# Reshaping a minibinder for ResA, swap by swap

The target is the thiol-disulfide oxidoreductase ResA from Thermoflexus: MRRHPAIRGLLLALAILAVACQRSSPPAAPDFTVPTLDGGTFTLSQALRQGRPVVLFFMAYWCGTCLPEARALARLHQELGDRVAILALDVDPTSTPEALAAFREAAGNPDYLWGFDRDNQVVLAYRVTRLDTTVIIGPDGRVAYRDEVPTSYETLAAQIARVLPRISR

The starting design is a 70-residue minibinder: MTLEEFFERIEDLEIENLYEAAQEFKEDVKGKDAEDLEKSFLKYLKEAGIKDLDNQRFKFRFFLNQVKKQ

In silico complex, binder last:
Amino acid sequence: MRRHPAIRGLLLALAILAVACQRSSPPAAPDFTVPTLDGGTFTLSQALRQGRPVVLFFMAYWCGTCLPEARALARLHQELGDRVAILALDVDPTSTPEALAAFREAAGNPDYLWGFDRDNQVVLAYRVTRLDTTVIIGPDGRVAYRDEVPTSYETLAAQIARVLPRISR
Amino acid sequence: MTLEEFFERIEDLEIENLYEAAQEFKEDVKGKDAEDLEKSFLKYLKEAGIKDLDNQRFKFRFFLNQVKKQ
Repeated sequence: MRRHPAIRGLLLALAILAVACQRSSPPAAPDFTVPTLDGGTFTLSQALRQGRPVVLFFMAYWCGTCLPEARALARLHQELGDRVAILALDVDPTSTPEALAAFREAAGNPDYLWGFDRDNQVVLAYRVTRLDTTVIIGPDGRVAYRDEVPTSYETLAAQIARVLPRISR
Repeated sequence: MTLEEFFERIEDLEIENLYEAAQEFKEDVKGKDAEDLEKSFLKYLKEAGIKDLDNQRFKFRFFLNQVKKQ
């Protein structure tokens, strides 16, 4: 009548091992749809179906300290073109097209995507706690890189390169 | 609670806790002008020597936005 204690001990050991193995998987990026400065929309799942990595840059139109990263992304956009999708996401509820366009002009008018999270739903879904939060999502829809500091050009370039698809021949 | 105690609580809270706190503090902001409150909060932060003003402004505007949504 002691067969149940041994079975319980084995099941507990297997549960511990299963949890340890699961730590190697990158987390899935929450899907979302936001309006863009150009009058359209951006939906993450639609962008990912195109087979491109996505860079999310969380900023606000009044955030002057966000400009260095916006400019670093502008340089990378010129270098990488359509191999990466870049979305600068304005998280301020008071944002307007005019205010966000003024920030974009101060960043040198980069031709990547600019969107609004006025209701803070993307902020909540991604647990954004600071401006200059950067999230890089691989073509598989998983978060490959995240930081909460002004991200340098060198760091952006290195982390984007890790998730670029192979160039088609 | 006093205005200073209210600002101290907002400064200390993480943003994921602020949307839950909106119900707790909605009476502290009710009937007050949002621009005046933000100006006073930023003044409090500067006098307290807090340098991270942009992220505190982000948190404060996030909080006010959550109060409005209810």

The site on ResA is mostly loops, carrying Trp62, Cys63, Val91 to Thr94, Arg118 to Asn120 and Val128 to Leu131. Target helices add Gly64, Thr65, Val123 and Leu124. The binder lays its fourth helix across this surface, with help from its second helix and a loop.

All structures and binding changes here are a computer model's predictions, not laboratory observations. Each round swaps binder residues in the running best, which is replaced only when a variant beats it.

## Round 1: I15E/K69A

Binder Ile15, in helix 2, touches target Thr129, while Lys69, in helix 4, hydrogen-bonds to the target's Asp119 backbone. Is ResA predicted to be bound less tightly after I15E/K69A?

Result: Yes, less tightly in the model.

Glu15 still meets Thr129, but Ala69 makes no lasting contact. Either the lost hydrogen bond or the new charge at position 15 could be responsible.

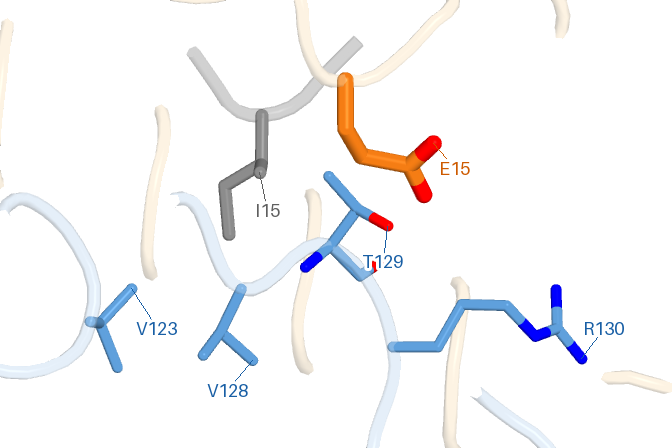
I15E near target Val128 and Thr129, with the old side chain gray, the new one orange and target residues blue. In every panel, a dashed line is a polar contact in that particular model; the text follows the consensus of the predictions, so the two can differ.

## Round 2: D54E/N55S

In binder helix 4, Asp54 touches target Trp62 and hydrogen-bonds to Thr65. Its neighbor Asn55 rests against target Arg130 and hydrogen-bonds to the Leu131 backbone. Does D54E/N55S retain, exceed or fall short of the running best's predicted binding?

Result: It is predicted to fall far short.

Glu54 keeps the Thr65 bond, but Ser55 loses the Leu131 bond, and binder Phe58 leaves Arg130. Serine may be too short to reach the target backbone.

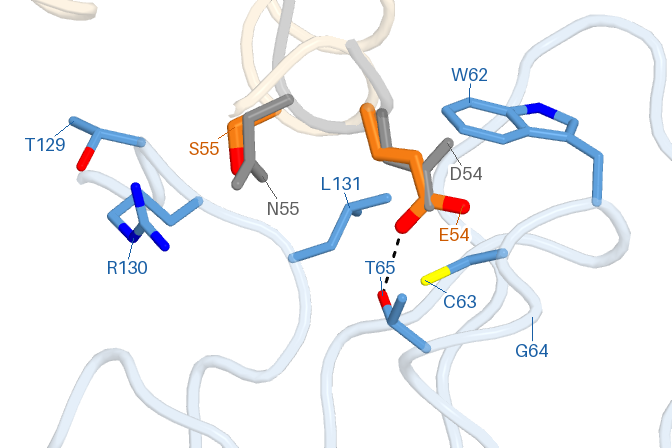
D54E/N55S with target Trp62, Thr65, Arg130 and Leu131.

## Round 3: R57N/R61H

Further along helix 4, Arg57 lies against target Trp62, while Arg61 forms a salt bridge with target Asp92 and a hydrogen bond with Thr94. If we introduce R57N/R61H, should we expect improvement?

Result: No, expect no meaningful change.

Asn57 still touches Trp62, and His61 hydrogen-bonds to Asp92. A polar link to that carboxylate may suffice without the Thr94 bond.

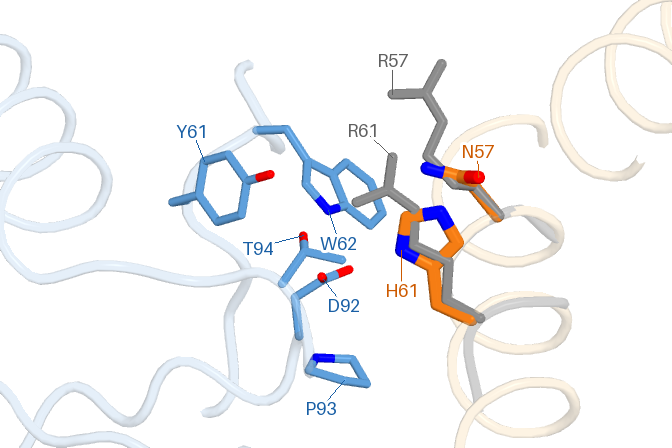
R57N/R61H beside target Trp62, Asp92 and Thr94.

## Round 4: D54Q/R57Q

Binder Asp54 and Arg57 both meet target Trp62, and Asp54 bonds to target Thr65. Does D54Q/R57Q tend to improve or spoil modelled binding?

Result: It tends to spoil modelled binding.

The glutamines preserve these contacts, and Gln54 adds target Cys63, so the contacts do not explain the decline.

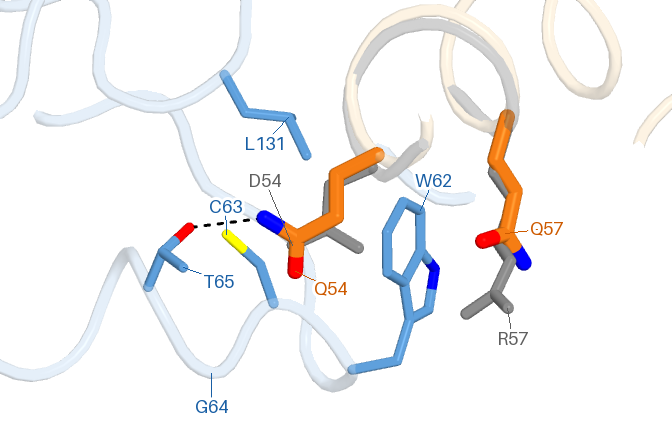
D54Q/R57Q with target Trp62, Cys63 and Thr65.

## Round 5: F25L/N65F

Binder Phe25, in helix 2, has no lasting target contact. Asn65, in helix 4, touches target Pro93 and hydrogen-bonds to Asn120 and the Arg118 backbone. Is F25L/N65F expected to keep, gain or lose binding?

Result: It is expected to gain, and becomes the running best.

Phe65 gives up the hydrogen bonds and sits against target Pro93 and Asp119, while Leu25 stays off the interface. Binder Ile15 gains target Val123 and Arg127, binder Phe58 gains Trp62, and binder Lys69 loses its hold on Asp119. Aromatic rings pair well with proline, a plausible reason for the gain, though neither swap is tested alone.

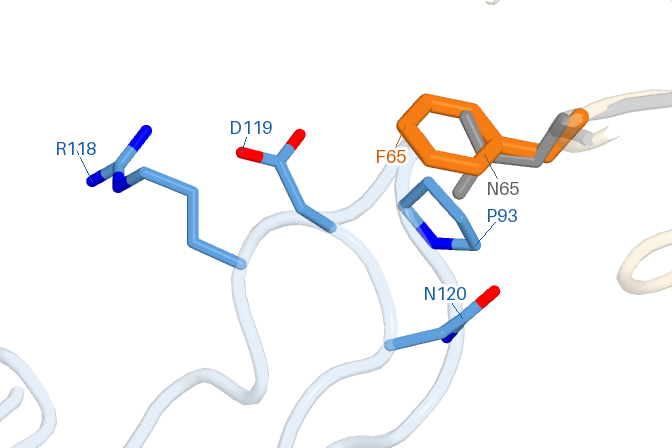
N65F among target Pro93, Arg118, Asp119 and Asn120.

## Round 6: R57Y/F58W

Binder Arg57 touches target Trp62. Its neighbor Phe58 occupies a largely hydrophobic target patch that includes Val91, Val123, Val128 and Leu131. Can we order R57Y/F58W without expecting to lose binding?

Result: No, predicted binding drops sharply.

Tyr57 keeps Trp62, and Trp58 adds a hydrogen bond to the Val91 backbone but loses target Arg130. Binder Phe62 and Phe65 lose target Leu124 and Asp119, respectively, suggesting that the bulkier rings unsettle the helix.

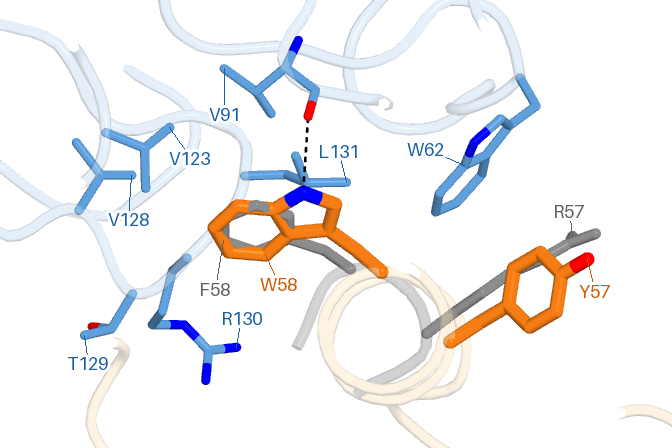
R57Y/F58W with target Trp62, Val91, Val123 and Leu131.

## Round 7: D54Q/R61Y

Binder Asp54 bonds to target Thr65, and binder Arg61 to target Asp92 and Thr94. Will modelled binding be looser after D54Q/R61Y?

Result: Yes, it is predicted to loosen.

Both new residues touch target Trp62, but those polar links vanish, and binder Phe58 loses Trp62 and Arg130. Leaving Asp92 without a partner may be part of the cost.

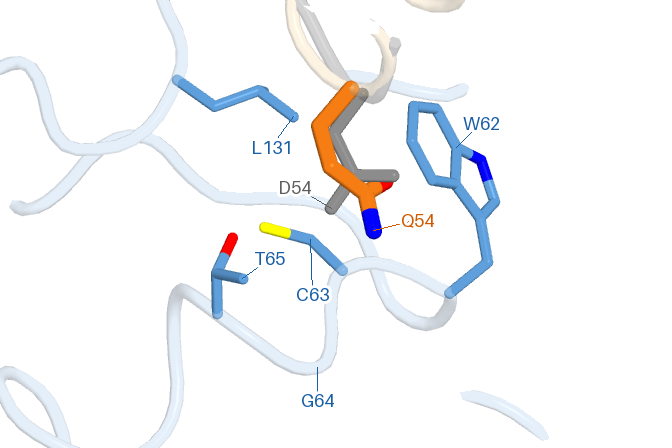
D54Q near target Trp62, Cys63 and Thr65.

## Round 8: N55P/F62L

Binder Asn55 bonds to the target's Leu131 backbone, while Phe62, also in helix 4, covers target Asn120, Val123 and Leu124. Does N55P/F62L match, exceed or trail the running best?

Result: Its predicted binding trails far behind.

The model finds no reliable placement, so new contacts are unknown. Proline cannot donate asparagine's hydrogen bond, and leucine offers less surface than phenylalanine; both may matter.

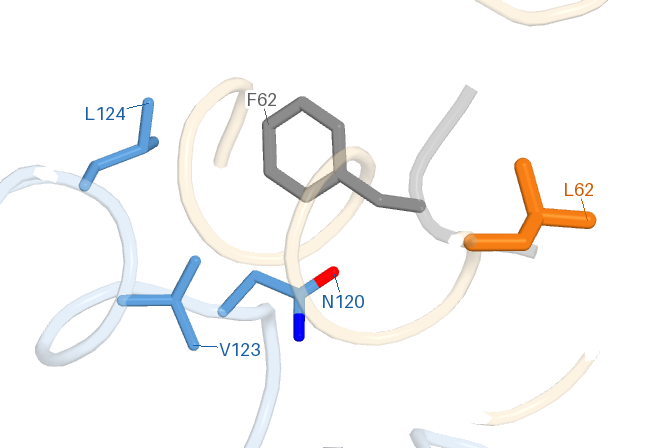
F62L laid onto the earlier design's pose, near target Asn120, Val123 and Leu124.

## Round 9: I15F/R61K

Binder Ile15 touches target Val123, Arg127 and Thr129, and binder Arg61 engages target Asp92 and Thr94. Should we expect I15F/R61K to improve the binder?

Result: Yes, improvement is expected, and both swaps carry forward.

Phe15 touches only Thr129. Lys61 keeps the Asp92 salt bridge and also leans on target Trp62. Binder Tyr19 reaches target Leu124 and binder Asp54 reaches Cys63, while binder Phe58 leaves Trp62. Lysine's mix of charge and nonpolar chain may help, though Phe15 could share the credit.

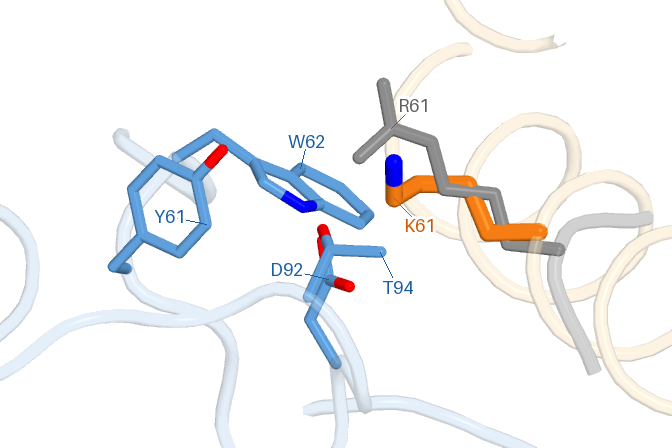
R61K with target Trp62, Asp92 and Thr94.

## Round 10: D54T/N55Y

Binder Asp54 and Asn55 hydrogen-bond to target Thr65 and Leu131, respectively. Is D54T/N55Y predicted to help or spoil binding?

Result: It is predicted to spoil it badly.

No trustworthy binding arrangement emerges. Tyrosine may be too large for asparagine's place, and branched threonine may suit the helix poorly.

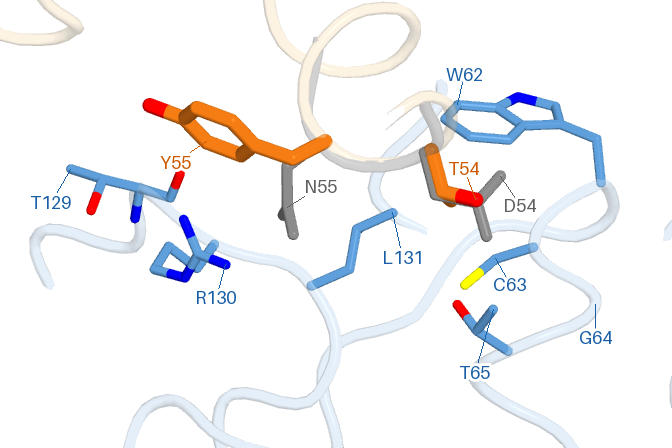
D54T/N55Y superimposed on the earlier design's pose, beside target Thr65, Arg130 and Leu131.

## Round 11: E16G/D54S

Binder Glu16, in helix 2, now has no persistent target contact, while binder Asp54 meets target Trp62, Cys63 and Thr65. Should E16G/D54S keep, gain or lose computed binding?

Result: It is expected to keep it.

Gly16 stays clear of ResA, Ser54 only grazes it, and binder Tyr19 leaves target Leu124. Asp54's charge and hydrogen bond therefore seem dispensable.

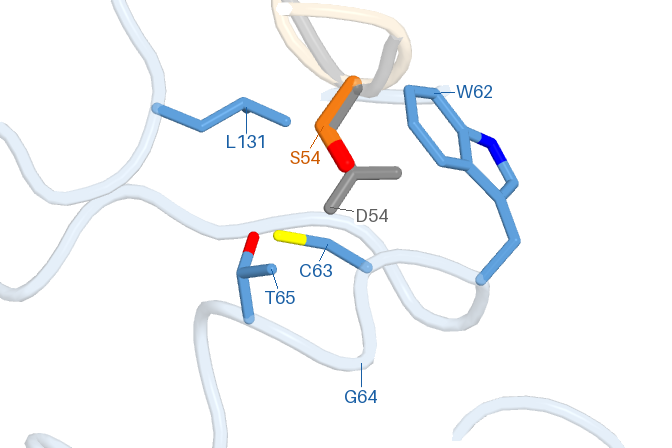
D54S near target Trp62, Cys63, Thr65 and Leu131.

## Round 12: D54E/F65Y

Binder Asp54 bonds to target Thr65, and binder Phe65 rests on target Pro93 and Asp119. Can we order D54E/F65Y without a predicted loss?

Result: Yes, predicted binding holds steady.

Glu54 adds hydrogen bonds to the target backbone at Gly64 and Thr65, and Tyr65 bonds to Asp119, without net benefit. Tolerance of Glu54 here points toward N55S as the problem in round 2.

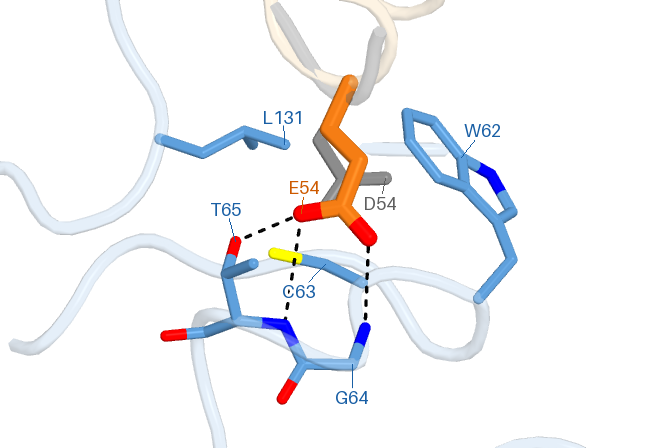
D54E with target Trp62, Gly64 and Thr65.

## Round 13: F65N/Q66D

Binder Phe65 lies against target Pro93 and Asp119, and its neighbor Gln66 brushes target Asn120. Will the modelled grip weaken after F65N/Q66D?

Result: Yes, it is predicted to weaken greatly.

Asn65 retains only Pro93, and Asp66 finds no regular partner. Binder Phe58 loses target Val123, and binder Tyr19 loses Leu124. This supports a ring at position 65, although the added negative charge may also hurt.

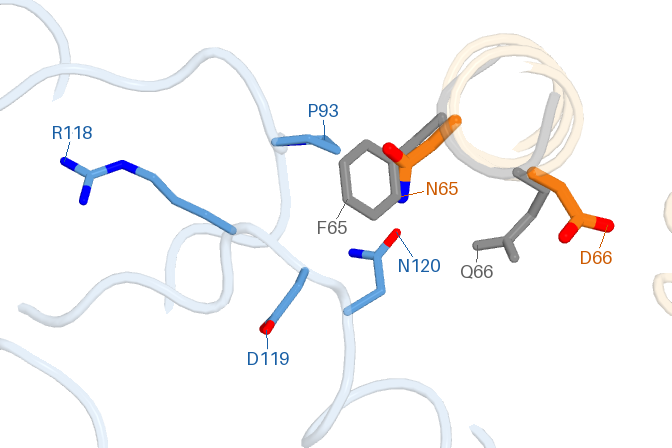
F65N/Q66D beside target Pro93, Asp119 and Asn120.

## Round 14: D54Y/R57K

Binder Asp54 and Arg57 both contact target Trp62, with Asp54 also meeting Cys63 and Thr65. Does D54Y/R57K retain, exceed or fall short of the running best's computed binding?

Result: It falls far short in the prediction.

Both residues keep Trp62, but Tyr54 loses Cys63 and the Thr65 hydrogen bond, and helix 2's contacts shift. Since serine manages without that bond, tyrosine's bulk is a likelier cause, though Lys57 may contribute.

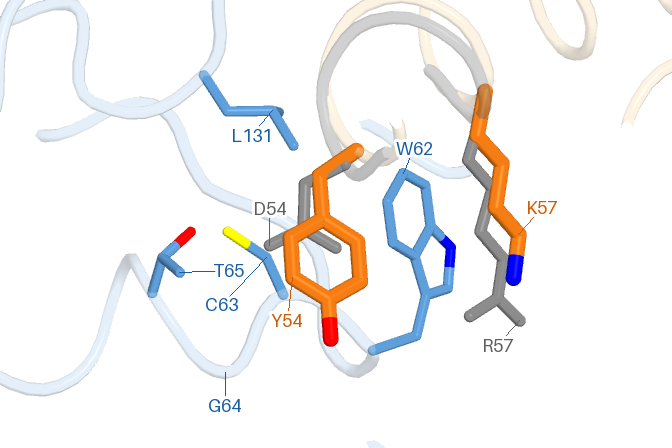
D54Y/R57K with target Trp62, Cys63 and Thr65.

## Round 15: F15T/N55Y

Binder Phe15 touches target Thr129, and binder Asn55 engages target Arg130 and Leu131. If we introduce F15T/N55Y, should we expect improvement?

Result: No, expect a steep decline.

The binder cannot be placed with confidence. Round 10 shares Tyr55, making it the main suspect, though it is never isolated.

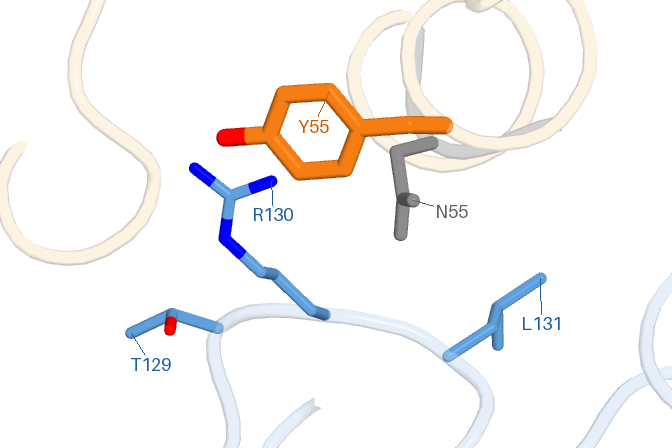
N55Y near target Thr129, Arg130 and Leu131.

## Round 16: F6I/K32Y

Neither binder Phe6, in helix 1, nor Lys32, in a loop, keeps contact with ResA. Does F6I/K32Y tend to improve or spoil predicted binding?

Result: It tends to improve predicted binding, and becomes the running best.

Neither new residue settles against the target, and binder Tyr19 leaves target Leu124. The contacts do not explain the gain; an effect on the binder's own fold is possible.

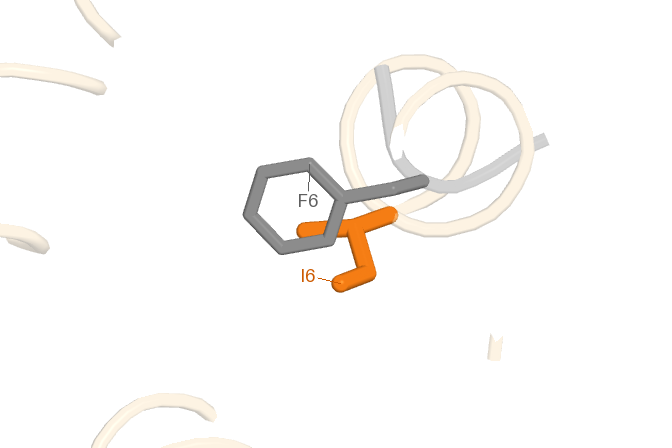
F6I, with no target residue close enough to draw.

## Round 17: F62M/F65M

Binder Phe62 touches target Asn120 and Leu124, and binder Phe65 touches target Pro93, Asp119 and Asn120. Is F62M/F65M expected to keep, gain or lose binding?

Result: It is expected to lose binding.

Met62 gives up Leu124, Met65 gives up Asp119, and binder Phe58 loses target Val123. Flexible methionines probably cover this surface less well than flat rings.

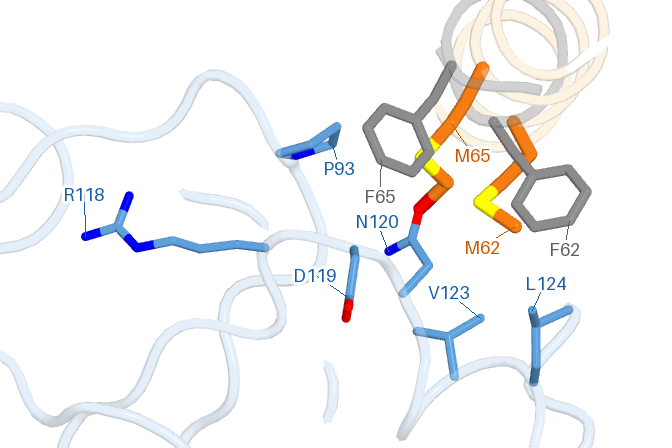
F62M/F65M among target Pro93, Asp119, Asn120 and Leu124.

## Round 18: R57L/K69R

Binder Arg57 leans on target Trp62, while binder Lys69 skims target Asp119. Can we order R57L/K69R and expect binding to hold?

Result: No, predicted binding drops.

Leu57 keeps Trp62, and Arg69 gains a hydrogen bond to the Asp119 backbone, so the contacts leave this decline unexplained.

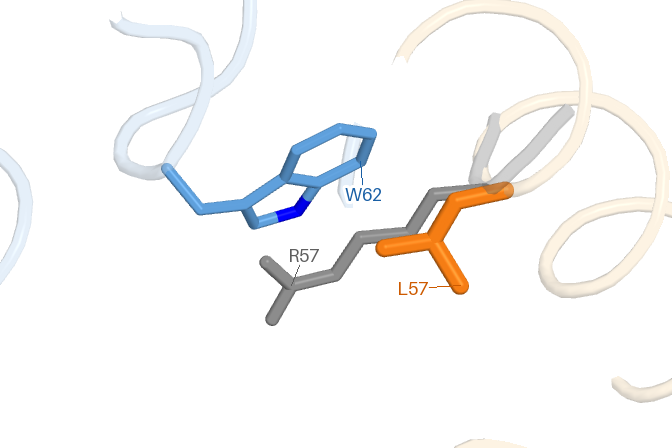
R57L beside target Trp62.

## Round 19: F15P/K61R

Binder Phe15 touches target Thr129, and binder Lys61 meets target Trp62 and Asp92. Is ResA predicted to be held less tightly after F15P/K61R?

Result: Yes, far less tightly in the model.

Pro15 still touches Thr129, Arg61 keeps the salt bridge but trades Trp62 for target Thr94, and binder Asp54 loses target Cys63. Arginine serves in earlier designs, so proline distorting helix 2 is the likelier cause.

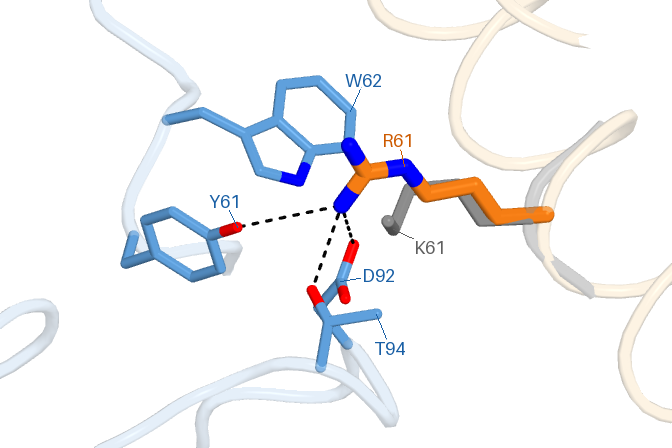
K61R with target Trp62, Asp92 and Thr94.

## What ResA wants from a binder

The overall best comes from round 16, carries F6I/I15F/F25L/K32Y/R61K/N65F and is predicted to bind far better than the start, with a confidently modelled interface.

Its sequence is: MTLEEIFERIEDLEFENLYEAAQELKEDVKGYDAEDLEKSFLKYLKEAGIKDLDNQRFKFKFFLFQVKKQ

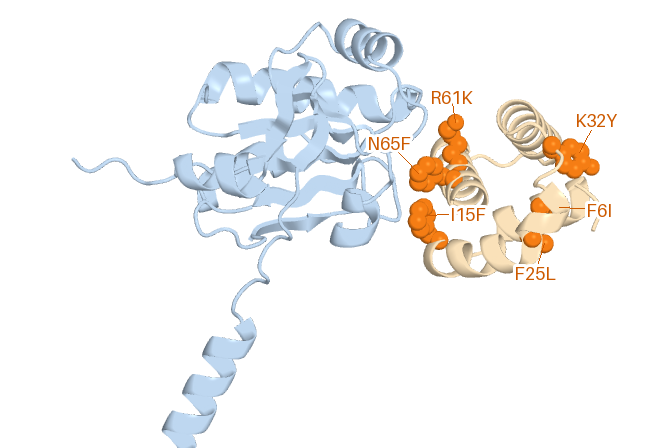
The final complex, with the target pale blue, the binder pale orange and side chains that differ from the start as orange spheres.

Because the swaps come in pairs, preferences at single positions are inferences. The predictions favor an aromatic face on binder helix 4: Phe58 in the target's valine and leucine patch, Phe62 against target Asn120 and Leu124, and phenylalanine or tyrosine at 65 over target Pro93.

They also favor polar anchors, with binder Asn55 bonding to the target's Leu131 backbone and position 61, lysine in the best design, partnering target Asp92. Binder Asp52 forms a salt bridge with target Arg130 but is never varied. Binder Phe15 meets target Thr129, and binder Arg57 meets target Trp62, where no variant with a replacement does better. Position 54 accepts aspartate, glutamate or serine.

The predictions argue against replacing binder Asn55, putting proline in the contact helices, using tyrosine or glutamine at 54, or enlarging Phe58 to tryptophan. Extra hydrogen bonds do not reliably improve predicted binding, while swaps away from the interface sometimes do.